# Fitting a minibinder to a MerR family transcriptional regulator

How can a small protein cover a greasy surface that has charged residues beside it? This site on a MerR family transcriptional regulator from an unclassified Frigoribacterium mixes leucines, valines and a tryptophan with glutamates and arginines. Burying nonpolar side chains is generally favorable, whereas taking water away from a charge is costly unless a partner replaces it.

Target sequence: MAWSTRELAELAGTTVESVRYYHQLGLLDEPERLGNGYMQYEVRHLVRLLQITRLTELGVPLAQIEAIVSTDDDPQGALRTIDAELAATIERLQRIRRELAAILQHGTSASLPEGFAEAGRDLSAADQSLLLI

Starting binder sequence: SMRRRFLEFLLEIFEYIPGAEELREAVREALEDPEEGLPRFLREHLGLTDEEVDEALRLIDEMDRHEEGSREYRRAMRRLFRILRRAFRRRRR

This is the structural model for those sequences.
């Protein structure tokens, strides 16, 4: 089977503009042209375009997609690296949420001191504001 | 037949997918009798439900009734391939 640029984009669930852009980036090989000048995309182009489109749907930056689709030796290794980076980002964001929860807890209520050992746990308004810096 | 042509198309796709040897062999087996082989392949190897198999076969029949490159042919092919992509993404061990 062979396809025009528009037909290829439709099958892969993307746009003609994206297909042209992937050519500019070198992610997608140029097809042969028919004698009338029309593009003749083949199954190998469809498979590559499906891979690119899927990775963009997963949020992979285009700069990293070439490494994944061009690495015949360890494409799963490249994907595991991206997954690890996402996990680290999630952990960082969750830490930020925990810090905000602590700030909101201290900023919305104050504990009375429980003797001398607890006197330093009450923050002044200035100290509470400094937690935001 | 259109079922044979579609099985040949799937085989060609699987030639570009690493680790798809079992699928390629299953498609070659289905090519021995495309009329019964295609629905069995879709169900047993791609995990399509009975409803999805029925729809896929209707779309293949629609492709067969229209000229390649027609609007109706392209629409049917697009919908058919969407069913397959969903099944590929769902197909996990």
């Amino acid at each position: 089977m062979a396809w025009s640029t528009r037909e290829l984009a439709e099958l892969a669930g993307t746009t003609v503009e994206s297909v042209r852009y992937y050519h500019q980036l070198g992610l997608l090989d140029e097809p042969e042209r028919l004698g009338n000048g029309y593009m003749q995309y083949e199954v190998r182009h469809l498979v590559r375009l499906l891979q690119i489109t899927r990775l963009t749907e997963l949020g992979v930056p285009l700069a990293q997609i070439e490494a994944i689709v061009s690495t015949d030796d360890d494409p799963q290794g490249a994907l595991r690296t991206i997954d690890a980076e996402l996990a680290a980002t999630i952990e960082r964001l969750q830490r930020i949420r925990r810090e905000l929860a602590a700030i909101l807890q201290h900023g919305t209520s104050a504990s009375l001191p429980e003797g001398f050992a607890e006197a330093g746990r009450d923050l002044s308004a200035a100290d509470q504001s400094l937690l935001l810096i | 037949s259109m079922r044979r042509r579609f099985l040949e198309f799937l085989l060609e796709i699987f030639e570009y997918i690493p680790g798809a040897e079992e699928l390629r062999e299953a498609v070659r087996e289905a090519l021995e009798d495309p009329e019964e082989g295609l629905p069995r392949f879709l169900r047993e190897h791609l995990g399509l439900t009975d409803e999805e198999v029925d729809e896929a076969l209707r779309l293949i029949d629609e492709m067969d009734r229209h000229e390649e490159g027609s609007r109706e042919y392209r629409r049917a092919m697009r919908r058919l391939f969407r069913i397959l992509r969903r099944a590929f993404r769902r197909r996990r061990r």

The 93-residue binder meets the target through its helices 1 and 5. Every structure and binding outcome described here is computed, not measured. Each step makes one or more swaps in the reference, the best binder design so far.

## 1. R89->E

Binder R89, in helix 5, forms a salt bridge with target E57 while lying against the like-charged target R54. Reversing its charge is predicted to impair binding severely, and the swap is dropped. No reliable bound arrangement emerges. Glutamate might seem a good partner for R54, but trading attraction to E57 for repulsion probably costs more.

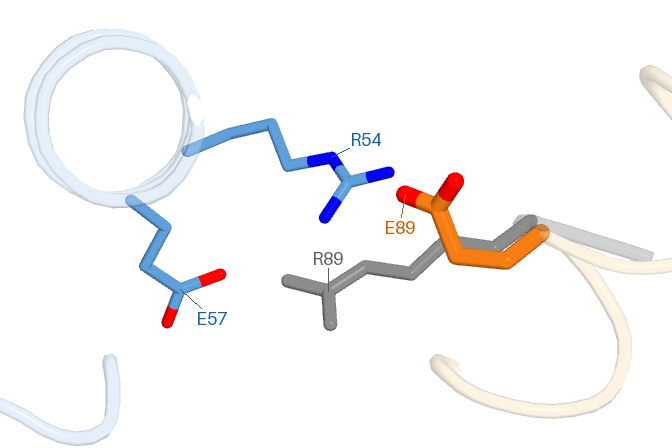
R89->E overlaid on the earlier pose near target R54 and E57, with the old side chain gray, the new one orange and target residues blue. Here and below, any dashes link polar atoms that lie close in one sampled model; only those that persist from model to model count as bonds in the text.

## 2. Y16->R, Y73->F, F81->Y, R85->Q

In helix 1, Y16 rests on target V43, R44 and V47. In helix 5, Y73 grazes target M1, F81 covers target L11, L46 and L50, and R85 touches L50 and hydrogen-bonds to the backbone of target A12.

The variant scores far below the reference and is discarded. Its placement is uncertain. Adding polar groups over nonpolar surface may contribute, although no single swap can be blamed.

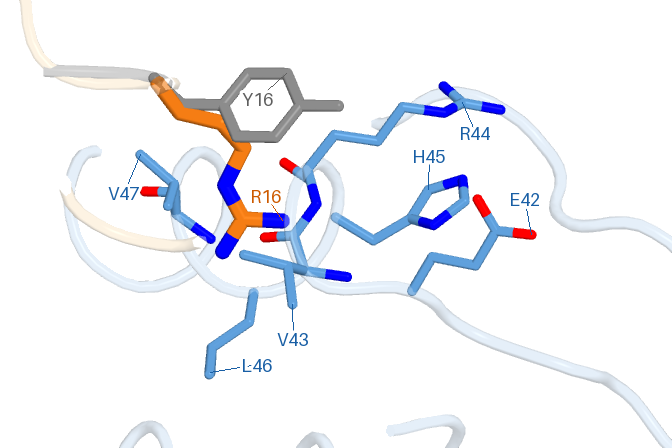
Y16->R overlaid on the earlier pose, beside target residues including V43, R44 and V47.

## 3. H45->Y

Binder H45, in helix 3, has no lasting contact with the target. Predicted affinity stays about level, so the reference stands. Tyrosine finds no partner either, and binder R85 loses its hydrogen bond to target A12 at no evident cost.

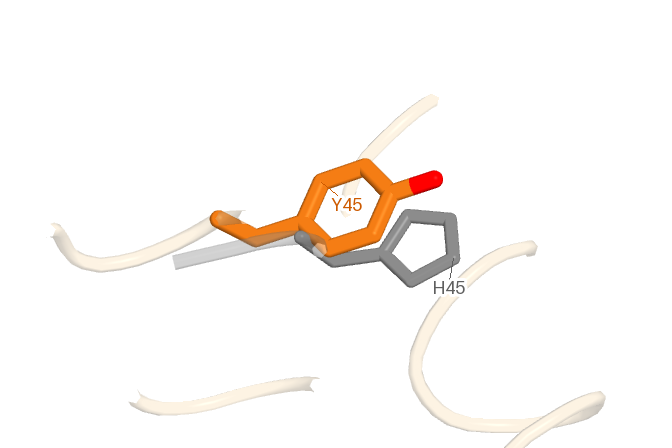
H45->Y, with no target residue near enough to show.

## 4. F9->Y, E12->A, R85->M, R89->Y

In helix 1, F9 sits against target M1, W3, V43 and L46, and E12 also touches V43. Binder R85 engages target A12 and L50, and R89 meets target R54 and E57.

The modelled interaction gets much weaker, and none of the swaps is kept. The binder cannot be placed with confidence. Removing two arginines that make polar contacts is one plausible cause, inseparable here from the helix 1 changes.

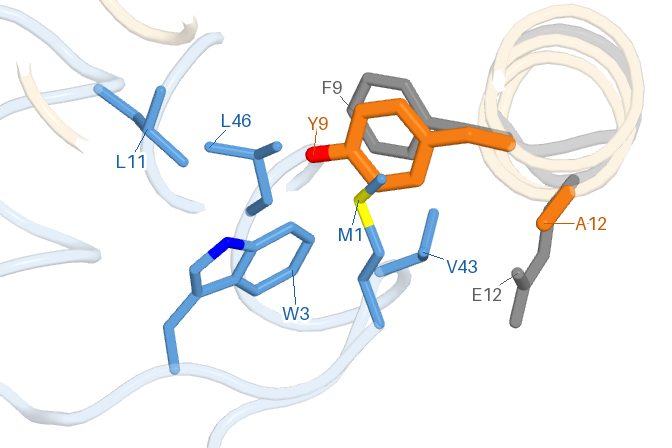
F9->Y and E12->A overlaid on the earlier pose, with target M1, W3, L11, V43 and L46.

## 5. R78->Y

Binder R78, in helix 5, lies along target E10 and forms a salt bridge with it. The swap is predicted to improve binding, and this design becomes the reference.

Tyrosine contacts target E7, E10 and L11, so wider coverage, particularly of the leucine, may repay the lost ion pair. Elsewhere, binder F9 leaves target L46, binder F81 leaves target L50, and the hydrogen bond from binder R85 shifts from the backbone of target A12 to that of L11.

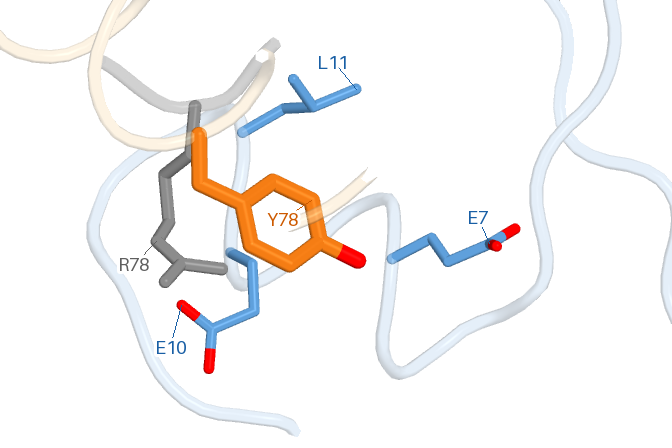
R78->Y beside target E7, E10 and L11.

## 6. Y16->M, I17->L, R85->K, R89->V

Binder Y16 covers target V43, R44 and V47, and the adjoining loop residue I17 just reaches V47. Binder R85 engages target L11, A12 and L50, while R89 meets target R54 and E57.

Predicted affinity decreases sharply, leaving the reference in place. The new contacts are too uncertain to interpret. Losing the ring at position 16 or the charge at 89 could each matter.

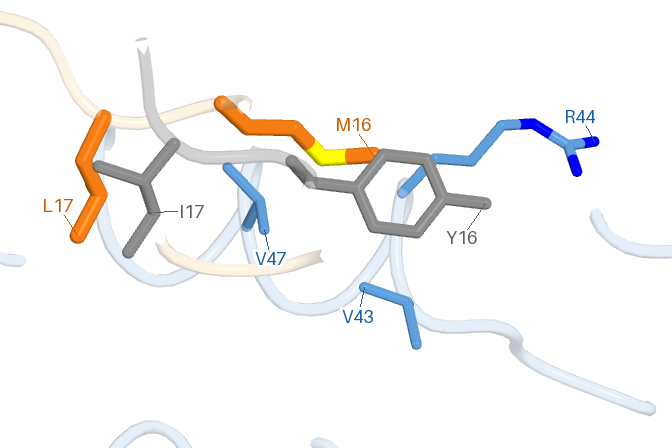
Y16->M and I17->L with target V43, R44 and V47.

## 7. L57->M

Binder L57 belongs to helix 4 and makes no steady contact with the target. The variant scores level with the reference and is not adopted. Methionine also stays off the interface, which probably explains the indifference.

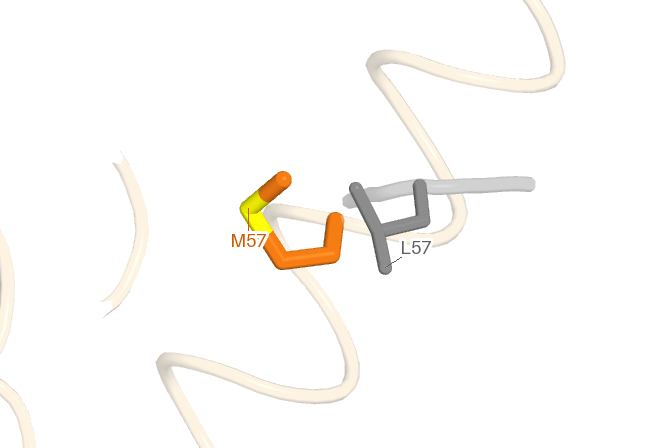
L57->M, with no target residue within drawing range.

## 8. V53->I

Binder V53, also in helix 4, lacks a regular target partner. The modelled interaction hardly changes, and valine stays. Isoleucine's extra carbon brings no new target contact.

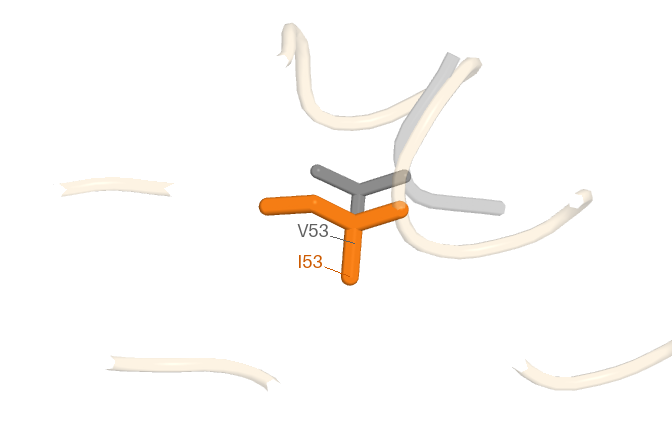
V53->I, with no target residue close by.

## 9. F9->W, Y16->W, R74->I, R89->Y

Binder F9 touches target M1 and W3, and Y16 covers target V43, R44 and V47. In helix 5, R74 and R89 form salt bridges with target E7 and E57, respectively.

Together the swaps are predicted to impair binding greatly, and they are set aside. No dependable complex is obtained. The larger rings may crowd the interface, and both glutamates lose their positive partners.

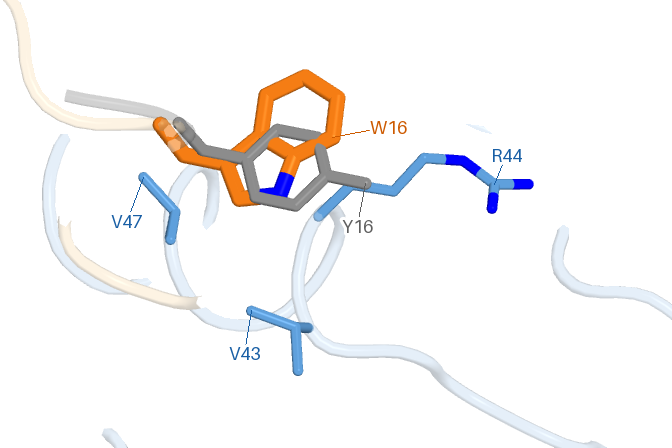
Y16->W overlaid on the earlier pose, with target V43, R44 and V47.

## 10. E12->K

Binder E12 leans on target V43 from helix 1. With lysine here, predicted affinity decreases, so glutamate is retained.

Lysine still touches V43, while binder F81 shifts from target L46 to L50. These contacts do not clearly explain the decline. One possibility is that a negative charge better suits the neighborhood of target R44.

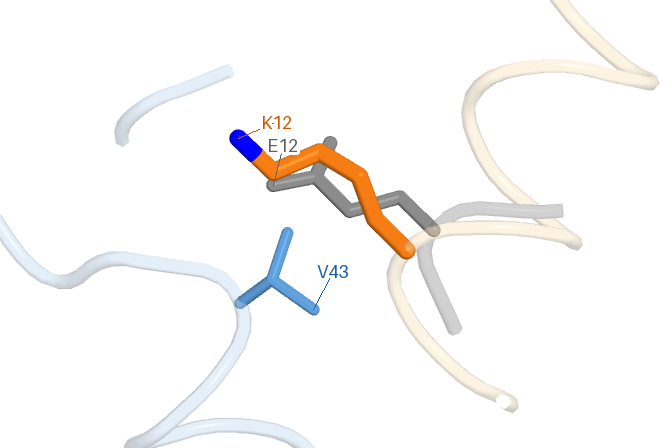
E12->K next to target V43.

## 11. F9->Y, R74->K, Y78->D, R89->Y

Binder F9 meets target M1 and W3, and Y78 spans target E7, E10 and L11. Binder R74 and R89 pair with target E7 and E57.

This combination scores far below the reference and is abandoned. Its bound position is unresolved. Aspartate beside two target glutamates is likely to be repelled, but the accompanying swaps, including removal of R89, prevent a firm assignment.

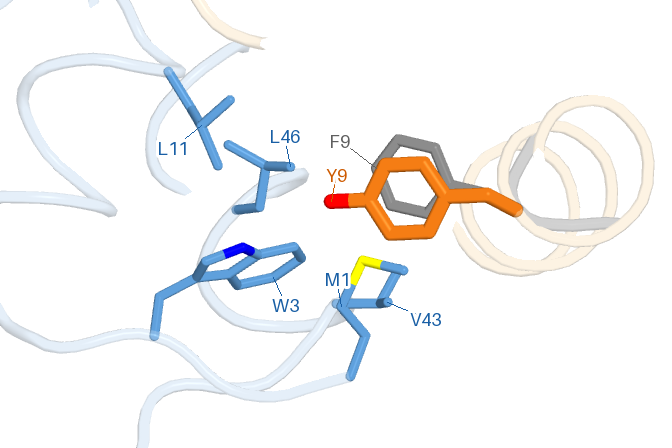
F9->Y overlaid on the earlier pose, among target M1, W3, L11, V43 and L46.

## 12. R93->Q

R93, at the tip of the binder's tail, only brushes target R54. Predicted binding is essentially unaffected, and the reference stays. Glutamine loses that marginal contact, suggesting that it matters little.

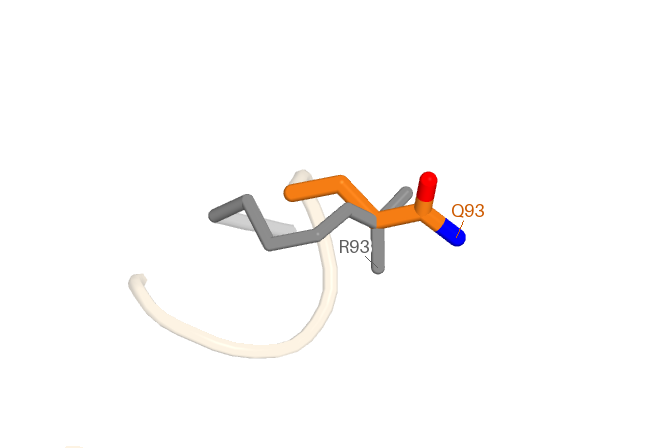
R93->Q, with no target residue close enough to appear.

## 13. F81->Y

The ring of binder F81 lies against target L11 and L46. Adding a hydroxyl makes the modelled interaction far weaker, so phenylalanine remains.

The variant has no trustworthy placement. Among leucines, the hydroxyl probably lacks either room or a hydrogen-bond partner. This swap alone could account for the outcome of step 2, though that does not clear the other swaps made there.

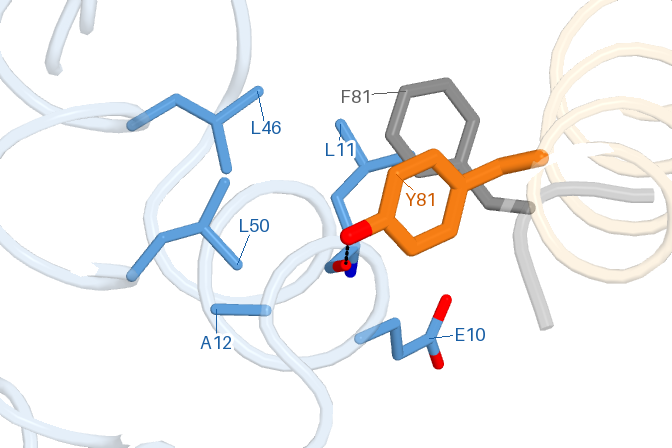
F81->Y with target E10, L11, A12, L46 and L50.

## 14. I13->F

Binder I13, in helix 1, makes only glancing contact with target V43 and V47. Predicted affinity increases, and F13 joins Y78 in the new reference.

Phenylalanine settles against target V43, V47 and L50, and binder F9 regains target L46. The larger nonpolar side chain appears to fill space that isoleucine leaves open.

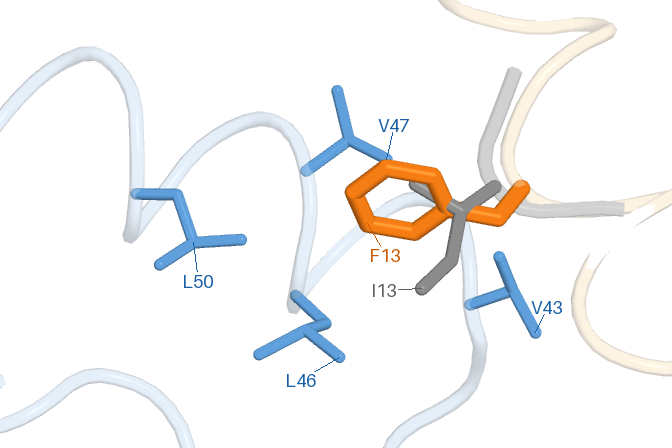
I13->F with target V43, L46, V47 and L50.

## 15. P39->E

Binder P39, in helix 3, has no persistent target contact. The variant scores about the same as the reference and is not carried forward. Glutamate likewise stays clear of the target, so its charge presumably has little to act on.

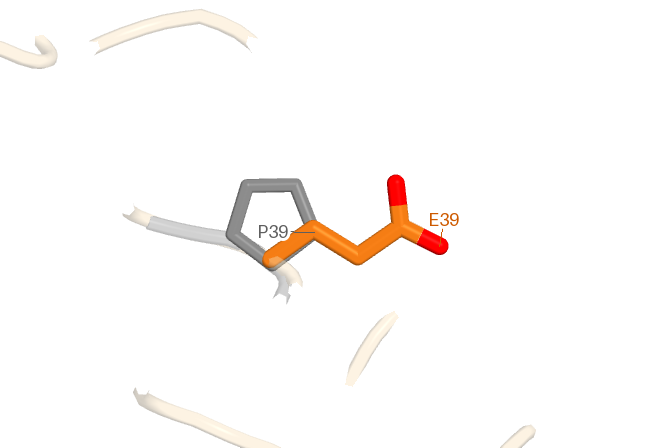
P39->E, with the old binder overlaid on the new pose and no target residue in range.

## 16. M77->F

Binder M77, in helix 5, touches target W3 and L11. The swap leaves predicted affinity about where it is, and the reference keeps methionine.

The ring holds both contacts and adds target M1. Binder I17 gains target V47, F81 gains target L50, and R74 forms a salt bridge with target E7. However, binder Y78 and R85 lose their packing against target E7 and A12, respectively. The gains and losses may cancel.

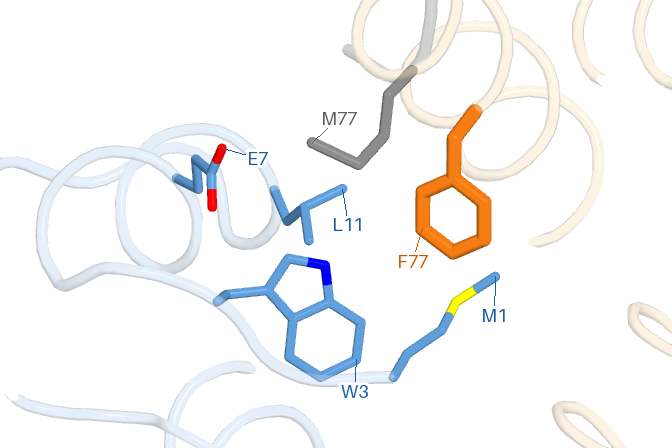
M77->F with target M1, W3, E7 and L11.

## 17. R92->K

R92, in the binder's tail, holds a positive charge near target R54. The modelled interaction is about as strong with lysine, and the swap is not kept. Lysine makes no steady target contact, so easing this apparent repulsion seems to offer little by itself.

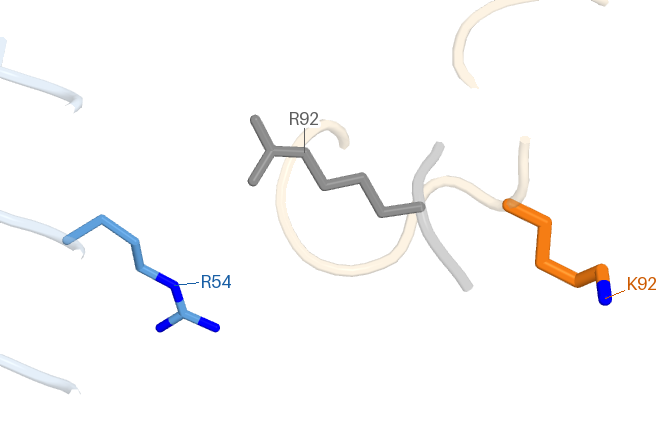
R92->K with target R54.

## 18. M77->F, Y78->R, R91->A, R92->G

Binder M77 touches target W3 and L11, and Y78 spans target E7, E10 and L11. In the tail, R91 has no stable partner and R92 lies near target R54. The variant scores above the reference and replaces it, carrying all four swaps.

F77 covers target M1, W3 and L11. The restored R78 pairs with target E10 and now also reaches L11, the contact that may have favored tyrosine in step 5. Neither A91 nor G92 engages the target. Binder F13 gains target L46, F81 gains target L50 and R74 pairs with target E7, while F9 loses L46.

Since M77->F alone makes little difference, the benefit may come from F77 and R78 fitting together, from a less positive tail, or from both.

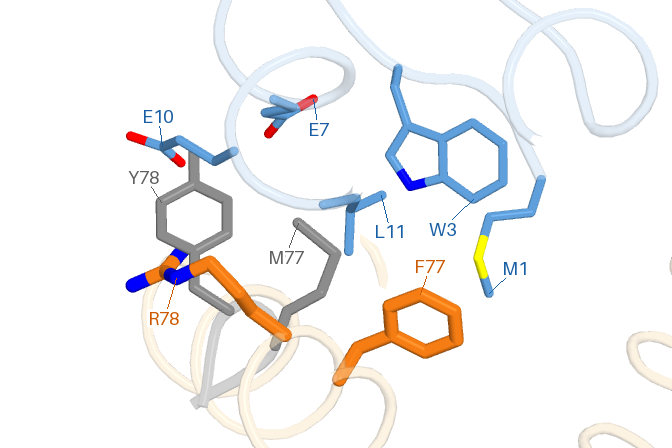
M77->F and Y78->R with target M1, W3, E7, E10 and L11.

## 19. E12->K, Y73->F, R74->P, F81->I

Binder E12 touches target V43, Y73 skims target M1, R74 pairs with target E7, and F81 covers target L11, L46 and L50. These swaps are predicted to impair binding, and the reference holds.

K12 keeps V43, but F73 and P74 have no steady target contact, and I81 scarcely reaches L11. Target L46 passes from binder F13 to F9, and binder R85 gains a hydrogen bond to target T53. Reduced leucine coverage and the lost salt bridge are plausible causes, alongside E12->K, which is unfavorable alone.

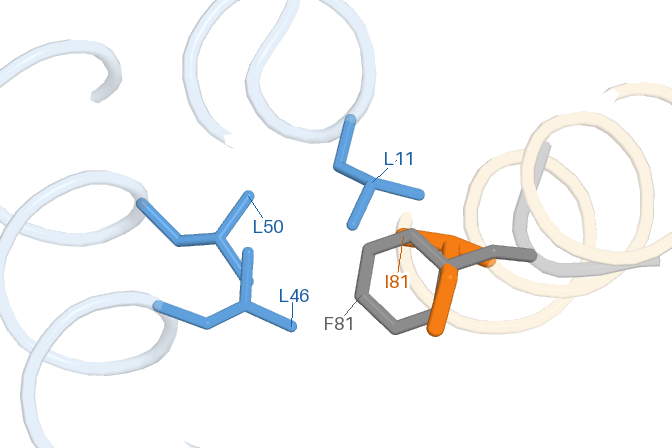
F81->I with target L11, L46 and L50.

## The resulting design and what the target favors

The best design overall comes from step 18. It scores far above the start, has a confidently predicted interface, and differs from the start by I13->F, M77->F, R91->A and R92->G.

Final binder sequence: SMRRRFLEFLLEFFEYIPGAEELREAVREALEDPEEGLPRFLREHLGLTDEEVDEALRLIDEMDRHEEGSREYRRAFRRLFRILRRAFRRAGR

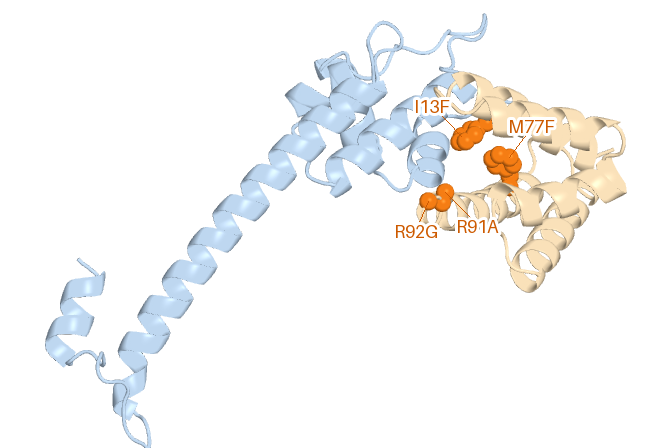
The final complex, with the target pale blue, the binder pale orange and side chains that differ from the start as orange spheres.

The predictions favor an aromatic center. From binder helix 1, F9 covers target W3 and V43, F13 reaches target V43, L46, V47 and L50, and Y16 lies over target V43, R44 and V47. From helix 5, F77 covers target M1, W3 and L11, and F81 sits among the target leucines. Single swaps support phenylalanine most directly at 13 and 81. Positions 9 and 16 change only in groups, and methionine does about as well at 77 when compared alone.

Around this center, the predictions favor binder arginines at 74, 78 and 89, facing target E7, E10 and E57, with R85 hydrogen-bonding to the target backbone. Tyrosine can also serve at 78, where reaching target L11 appears useful, and glutamate is preferred to lysine at 12.

The changes to avoid, by these predictions, are a hydroxyl on the ring at 81, charge reversal at 89 or 12, and combinations that strip away several established contacts. Single swaps away from the interface offer little, so the favored design fills the nonpolar patch closely while keeping charged partners at its edges.